Engineer: The target is a Myxococcota protein containing a co-chaperone DjlA N-terminal domain. Its sequence: MALPPQSIIALQAVKLTHDELLALAGSARVMVFADGEFSEGEVAIVERMGEELGLDDLRWRAIWKEAREAFAADRSALEAAAAVARPEAQEVIYEQLYVLATDGTIVDAEWDILEWLDETWRARGDG

The binder is an 88-residue minibinder, starting as: SEEAERRRKRIARLFRLIAERFAPSLSWATRMRFARVLWLALNARPEVREAVERFERFLERLLEREAVDDAYVRRELRGILEILERNR

Backbone model:
Amino acid sequence: MALPPQSIIALQAVKLTHDELLALAGSARVMVFADGEFSEGEVAIVERMGEELGLDDLRWRAIWKEAREAFAADRSALEAAAAVARPEAQEVIYEQLYVLATDGTIVDAEWDILEWLDETWRARGDG
Amino acid sequence: SEEAERRRKRIARLFRLIAERFAPSLSWATRMRFARVLWLALNARPEVREAVERFERFLERLLEREAVDDAYVRRELRGILEILERNR
């Protein structure tokens, strides 16, 4: 059995702030519900996300709940993610959302979100 | 530059086709590595253009296949990732 891949170790080294975690949770919720279904596979992915990020389970669940309450509309959750300025945080958020988008059936809305975030972060980083 | 912009758009388009076709056959670990390589390639400095071009050619080769082997994809992405990481 091989030891953890380099990418997992690198991700665990990046600590997201509370606001960055909130943005991740909010945008992750948008990705999870993009195909109009809620499945046990998606729940397991959210749990794995907390493990990969090295988050306390109770803290992560609280942040997930807070994101549900804080972001009434998908757009406000996505704008919160777009507001994240740290490149290393943007990378973590992008990677987690990408893995969610590629789990199961891939829909146009999920791809549009990923493209929009990448373009928006790049545009705002230039200005 | 316009050339860099065109390359980013082409990579994004190729990647979407690859993901739609092969993501169900790729492991979580391989999909995570793919995502990391993609992020680094889209945001790469000019000094690593050759690595970005290698990634682009890899995507083109994958599209020519009927099926992909997870270990093969993960291994090829490791090579590209190491170059991009070294030159963040």

Where does it sit?

Analyst: On a mostly helical target surface, where aromatic Y94, Y98 and W111 lie among acids such as E91, E95 and D108. Binder helices 1 and 2 supply most of the contact. Every structure and binding outcome here is computed rather than measured.

Engineer: Is the effect of the binder mutations R31E/R88K on affinity positive, negative, or null?

Analyst: Strongly negative, by prediction. Binder R31 hydrogen-bonds to target T102 and the V99 backbone and forms a salt bridge with D103, while binder R88 pairs with target E91. The mutant has no reliable placement, but an acid facing D103 would plausibly be repelled.

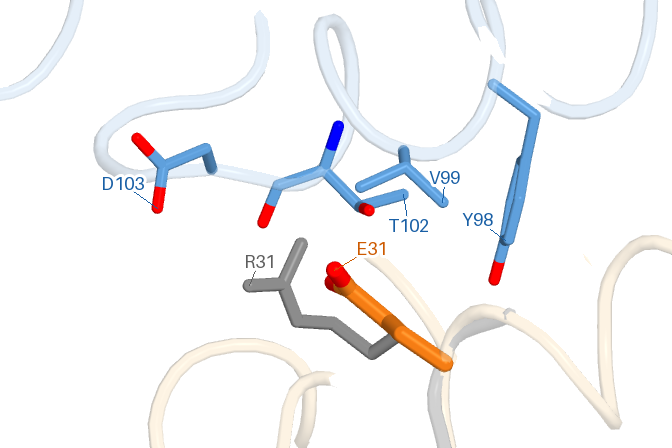
R31E overlaid on the starting pose near target V99, T102 and D103, with the old side chain gray, the new one orange and target residues blue. Each close-up shows one of several predicted models, with close polar atoms joined by dashes; only those that persist from model to model count as bonds in the text.

Engineer: If R31E/A35E were made, would binding suffer?

Analyst: Yes, predicted binding suffers badly, with no convincing pose. Besides removing the arginine, this puts a charge where binder A35 rests against target E95 and Y98. Both new acids probably meet like charges.

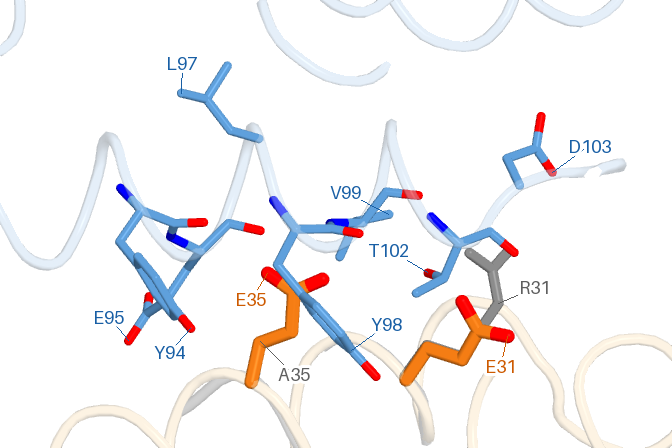
R31E/A35E overlaid on the starting pose near target E95, Y98 and D103.

Engineer: Rate A35F/W39Y as a modification.

Analyst: Very harmful, the prediction says. Binder W39 spreads across target Q90, E91, Y94 and W121, and tyrosine may cover that patch less well. Position 35 grows at the same time, and without a trustworthy pose I can't separate the effects.

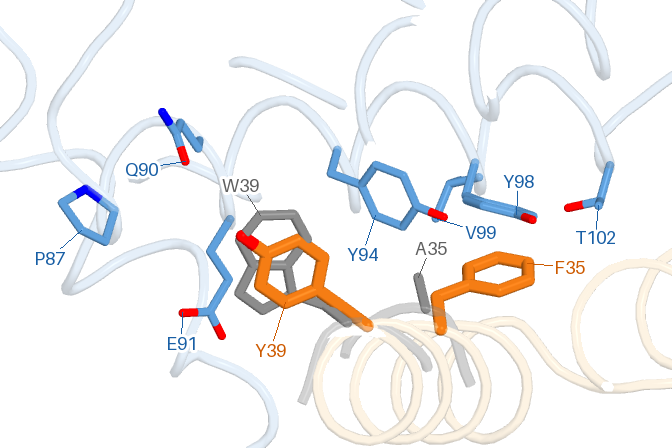
A35F/W39Y with target Q90, E91, Y94 and Y98.

Engineer: Quick question: does A35L/L42I make it bind better?

Analyst: No, it is predicted to bind far worse. Leucine replaces the alanine touching target E95 and Y98, while binder L42 only grazes the target to begin with. No dependable pose emerges, so the cause is unclear.

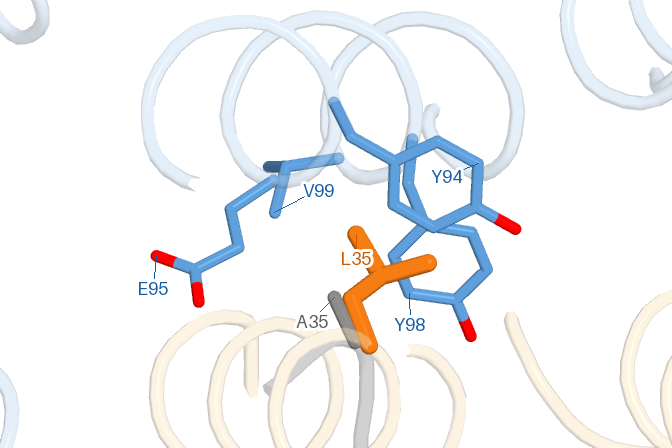
A35L overlaid on the starting pose near target Y94, E95 and Y98.

Engineer: R8W/R31N/A35K would impair recognition. True?

Analyst: True, modelled recognition is severely impaired and the placement uncertain. Replacing binder R8 removes a like charge near target R122, but asparagine probably lacks the reach of binder R31, and lysine may fit poorly against target Y98.

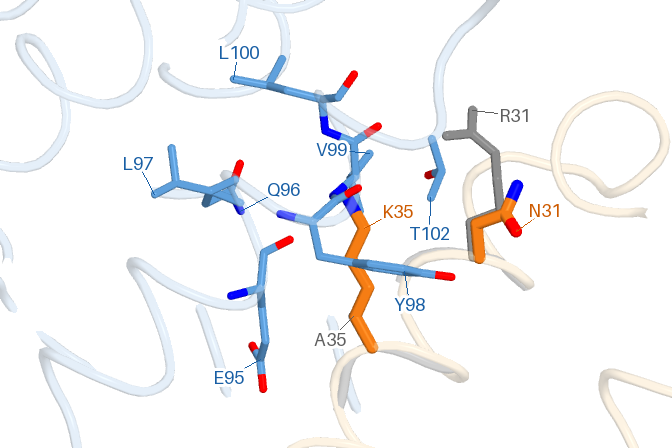
R31N/A35K overlaid on the starting pose near target E95, Y98 and T102.

Engineer: Is F15E/L42M/N43R positive, negative, or null for affinity?

Analyst: Strongly negative in the prediction, with no settled pose. Binder F15 lies against target Y98 and W111, whereas binder L42 and N43 hardly engage. Putting an acid against those rings is my suspect, though it isn't isolated.

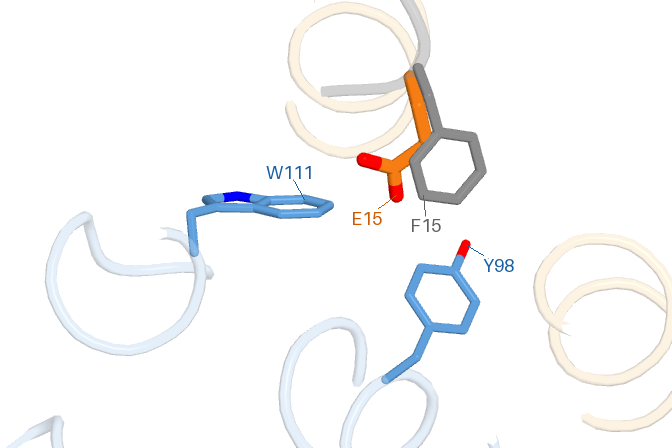
F15E overlaid on the starting pose beside target Y98 and W111.

Engineer: Would binding suffer with E20L/L42Y?

Analyst: Yes, it is expected to. Binder Y42 gains packing against target Y94 and D118, but binder L38 loses its contact with Y94, and position 20 loosens from target I106. The losses may outweigh the gains.

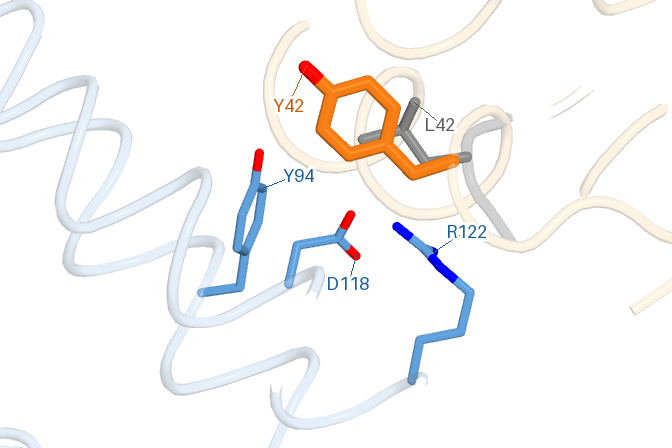
L42Y with target Y94, D118 and R122.

Engineer: How do you rate R16Q/W28E/A35L?

Analyst: Most likely very harmful, as computed, so the starting design remains the current lead. Binder R16 pairs with target D108 and leans on W111; binder W28 contacts target R48, E52 and V99. The mutant can't be placed reliably, but losing that salt bridge and setting an acid near E52 could both hurt.

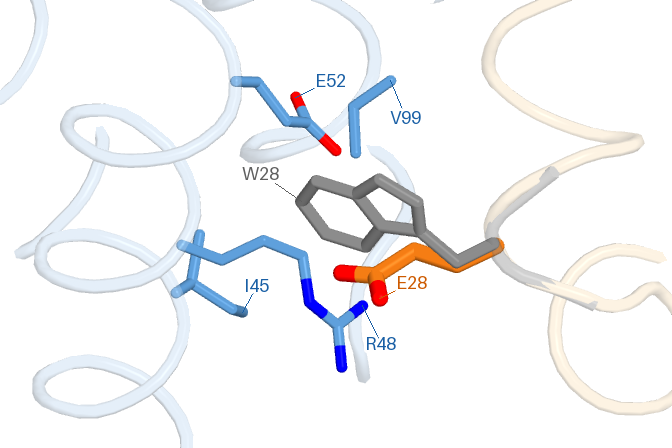
W28E overlaid on the starting pose near target R48, E52 and V99.

Engineer: Does A12S/E20K make it bind better?

Analyst: Yes, predicted binding goes up, and this becomes the current lead. Binder K20 keeps the contact with target I106 and adds a salt bridge to D108, while binder R16 gains bridges to target D112 and E115. Binder S12 just brushes E115. Reversing the charge plausibly suits this acidic patch, though serine may contribute.

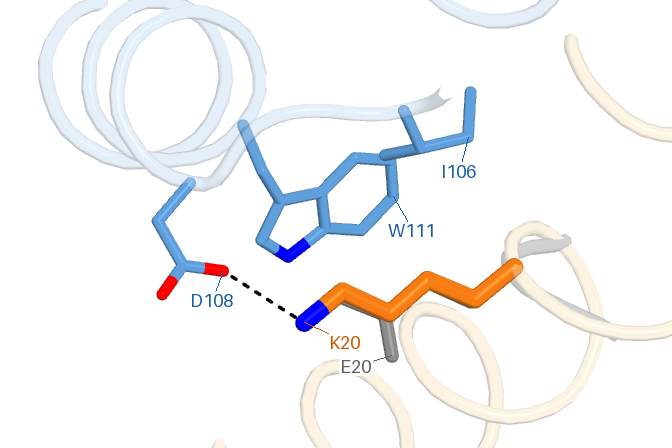
E20K with target I106, D108 and W111.

Engineer: A19L/L42M would impair recognition. True?

Analyst: True, in the prediction. Binder L19 reaches target Y98, T102 and W111, where alanine made little contact. However, position 42 loses its backbone hydrogen bond to target R122, and binder N43 loses one to target D118. The added packing apparently doesn't compensate.

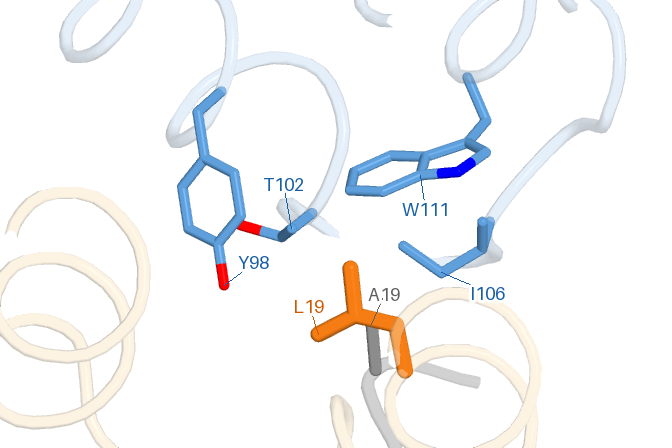
A19L with target Y98, T102, I106 and W111.

Engineer: Is the effect of A19T/R36A positive, negative, or null?

Analyst: About null, as modelled, so neither mutation is kept. Binder T19 gains a hydrogen bond to target Y98 and packs against I106, while position 36 gives up a salt bridge with target E95. These may cancel.

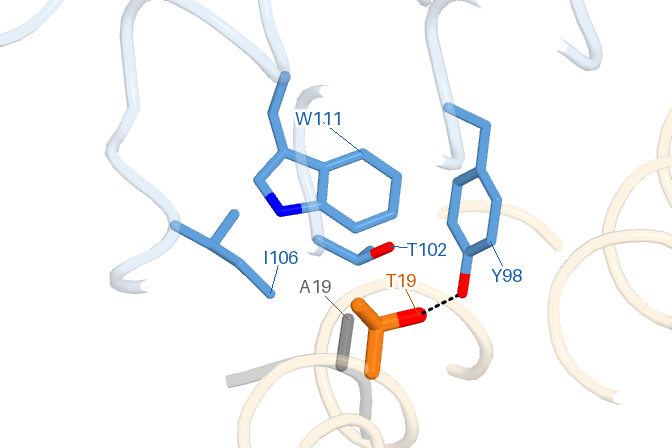
A19T with target Y98, T102 and I106.

Engineer: If F15M/A23L/A35F were made, would binding suffer?

Analyst: No, predicted binding improves, and all three join the current lead. Binder F35 adds target Y94 to the E95 and Y98 contacts alanine had, and binder L23 settles against target T102. Binder M15 touches less than phenylalanine did. Broader nonpolar coverage may explain the gain, and position 35 evidently accepts a ring in this setting.

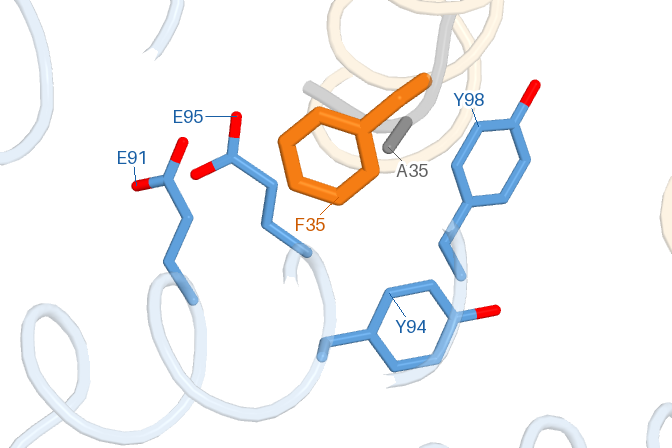
A35F with target Y94, E95 and Y98.

Engineer: Rate L42M/N43R.

Analyst: Beneficial, by prediction, and both are carried forward. Where asparagine hardly touched, binder R43 forms a salt bridge with target D118 and lies against R122 despite their like charges. Binder M42 also packs against R122, and binder S12 now hydrogen-bonds to target E115. This pair fared badly alongside F15E, which points toward that acid, although the background differed.

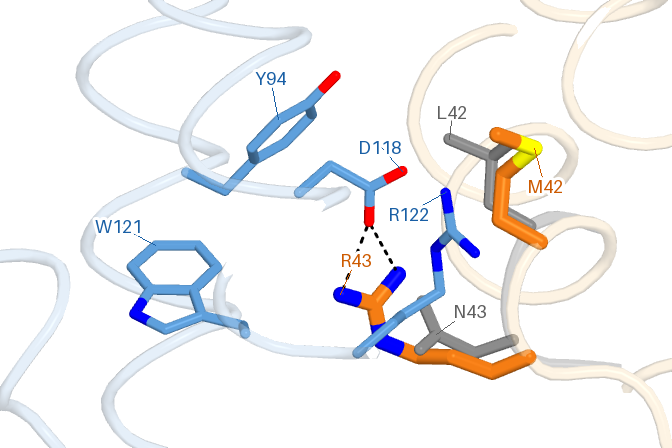
L42M/N43R with target D118, W121 and R122.

Engineer: Does R31Y/M42I improve binding?

Analyst: No, computed binding is far worse. Binder R31 hydrogen-bonds to target Y98 and the T102 backbone, whereas tyrosine merely skims Y98. Binder I42 still packs against the target, so losing the arginine seems the likelier cause.

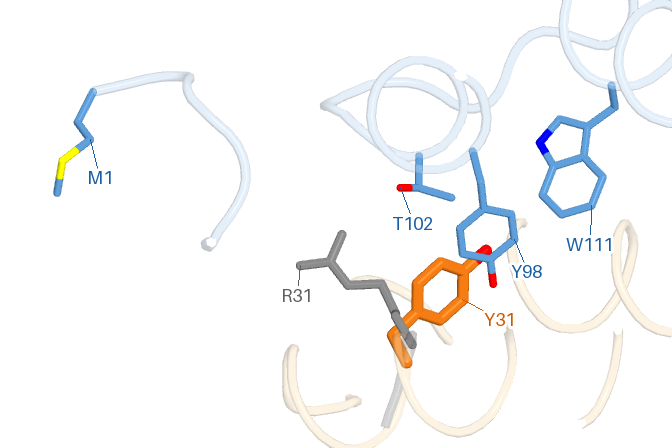
R31Y with target Y98, T102 and W111.

Engineer: S12K/M42L would impair recognition. True?

Analyst: True, recognition is expected to weaken. Binder K12 trades serine's hydrogen bond to target E115 for salt bridges with D118 and E119. That looks attractive, but binder positions 42 and 43 both lose their packing against target R122, which may matter more.

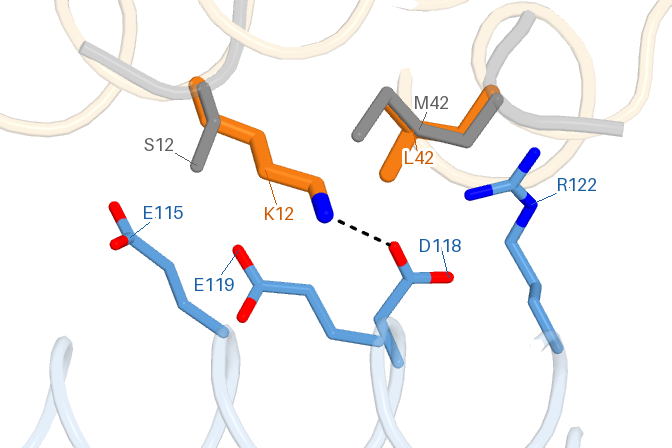
S12K/M42L with target E115, D118, E119 and R122.

Engineer: Is W28K/F35L/R43N positive, negative, or null?

Analyst: Strongly negative for predicted affinity. In the current lead, binder W28 nestles against target M1, L3, P4 and V99; lysine exchanges all that for a salt bridge with E52. Binder N43 makes no lasting contact, while L35 keeps phenylalanine's partners. The losses at 28 and 43 probably dominate.

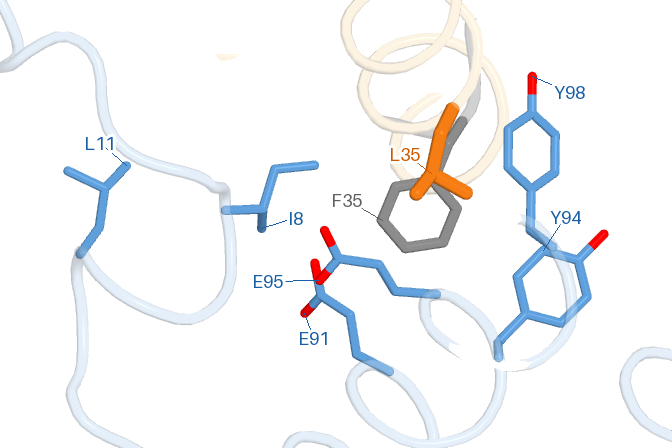
F35L with target Y94, E95 and Y98.

Engineer: Would L38A/R43K make binding suffer?

Analyst: Yes, severely, according to the prediction. Binder K43 stays near the positive target R122 but lacks the D118 salt bridge, suggesting that charge alone doesn't replace arginine. Binder A38 also loses leucine's light contact with target Y94 and W111.

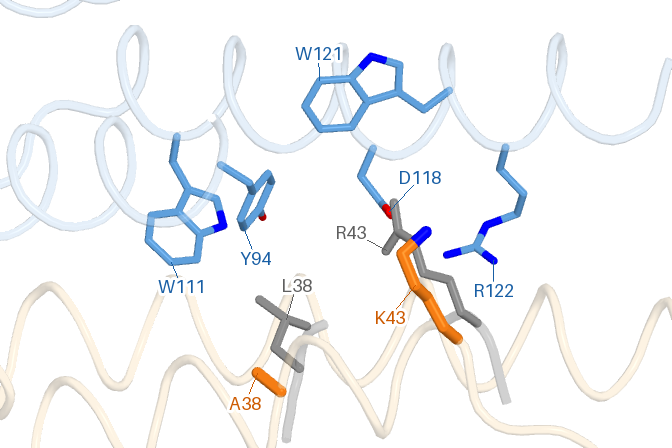
L38A/R43K with target Y94, W111, D118 and R122.

Engineer: How would you rate S12A/R43H?

Analyst: Harmful, as modelled. Binder A12 loses the hydrogen bond to target E115, and binder H43 offers target D118 a hydrogen bond in place of a salt bridge. The pose also shifts, and either mutation could be responsible.

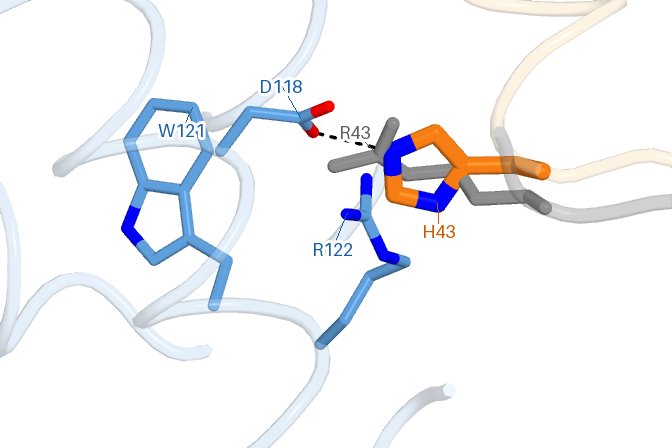
R43H with target D118, W121 and R122.

Engineer: Which design comes out best overall?

Analyst: The one carrying A12S/F15M/E20K/A23L/A35F/L42M/N43R, predicted to bind far better than the start: SEEAERRRKRISRLMRLIAKRFLPSLSWATRMRFFRVLWLAMRARPEVREAVERFERFLERLLEREAVDDAYVRRELRGILEILERNR

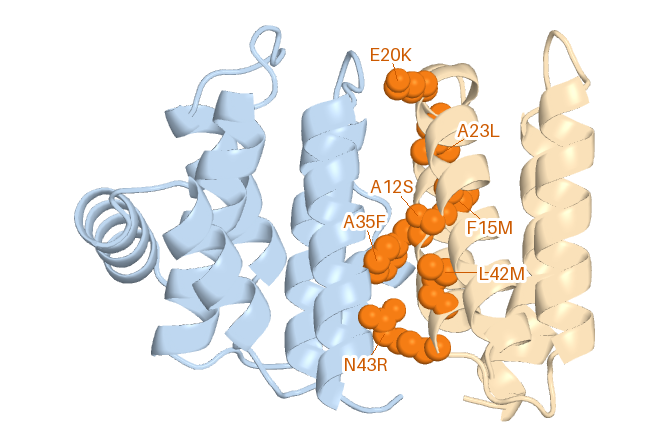
The final complex, with the target pale blue, the binder pale orange and side chains that differ from the start as orange spheres.

Engineer: What does this target want from a binder?

Analyst: The predictions favor nonpolar coverage of its aromatic patch, edged with polar groups that meet its acids. Binder F35 and W39 cover the area around target Y94, binder L23 and M32 meet target Y98, and binder M15 meets target W111. At the flanks, binder W28 rests on target V99 and the N-terminus, and binder M42 on target R122.

Around these, they favor positive side chains at binder 16 and 20 for target D108, serine at 12 for target E115, arginine at 43 for target D118, and arginine at 31 for target T102. They disfavor mutants that put acids at binder 15, 28, 31 or 35, or replace R31, W39 or R43. Because the mutations come in groups, each single-position preference remains an inference.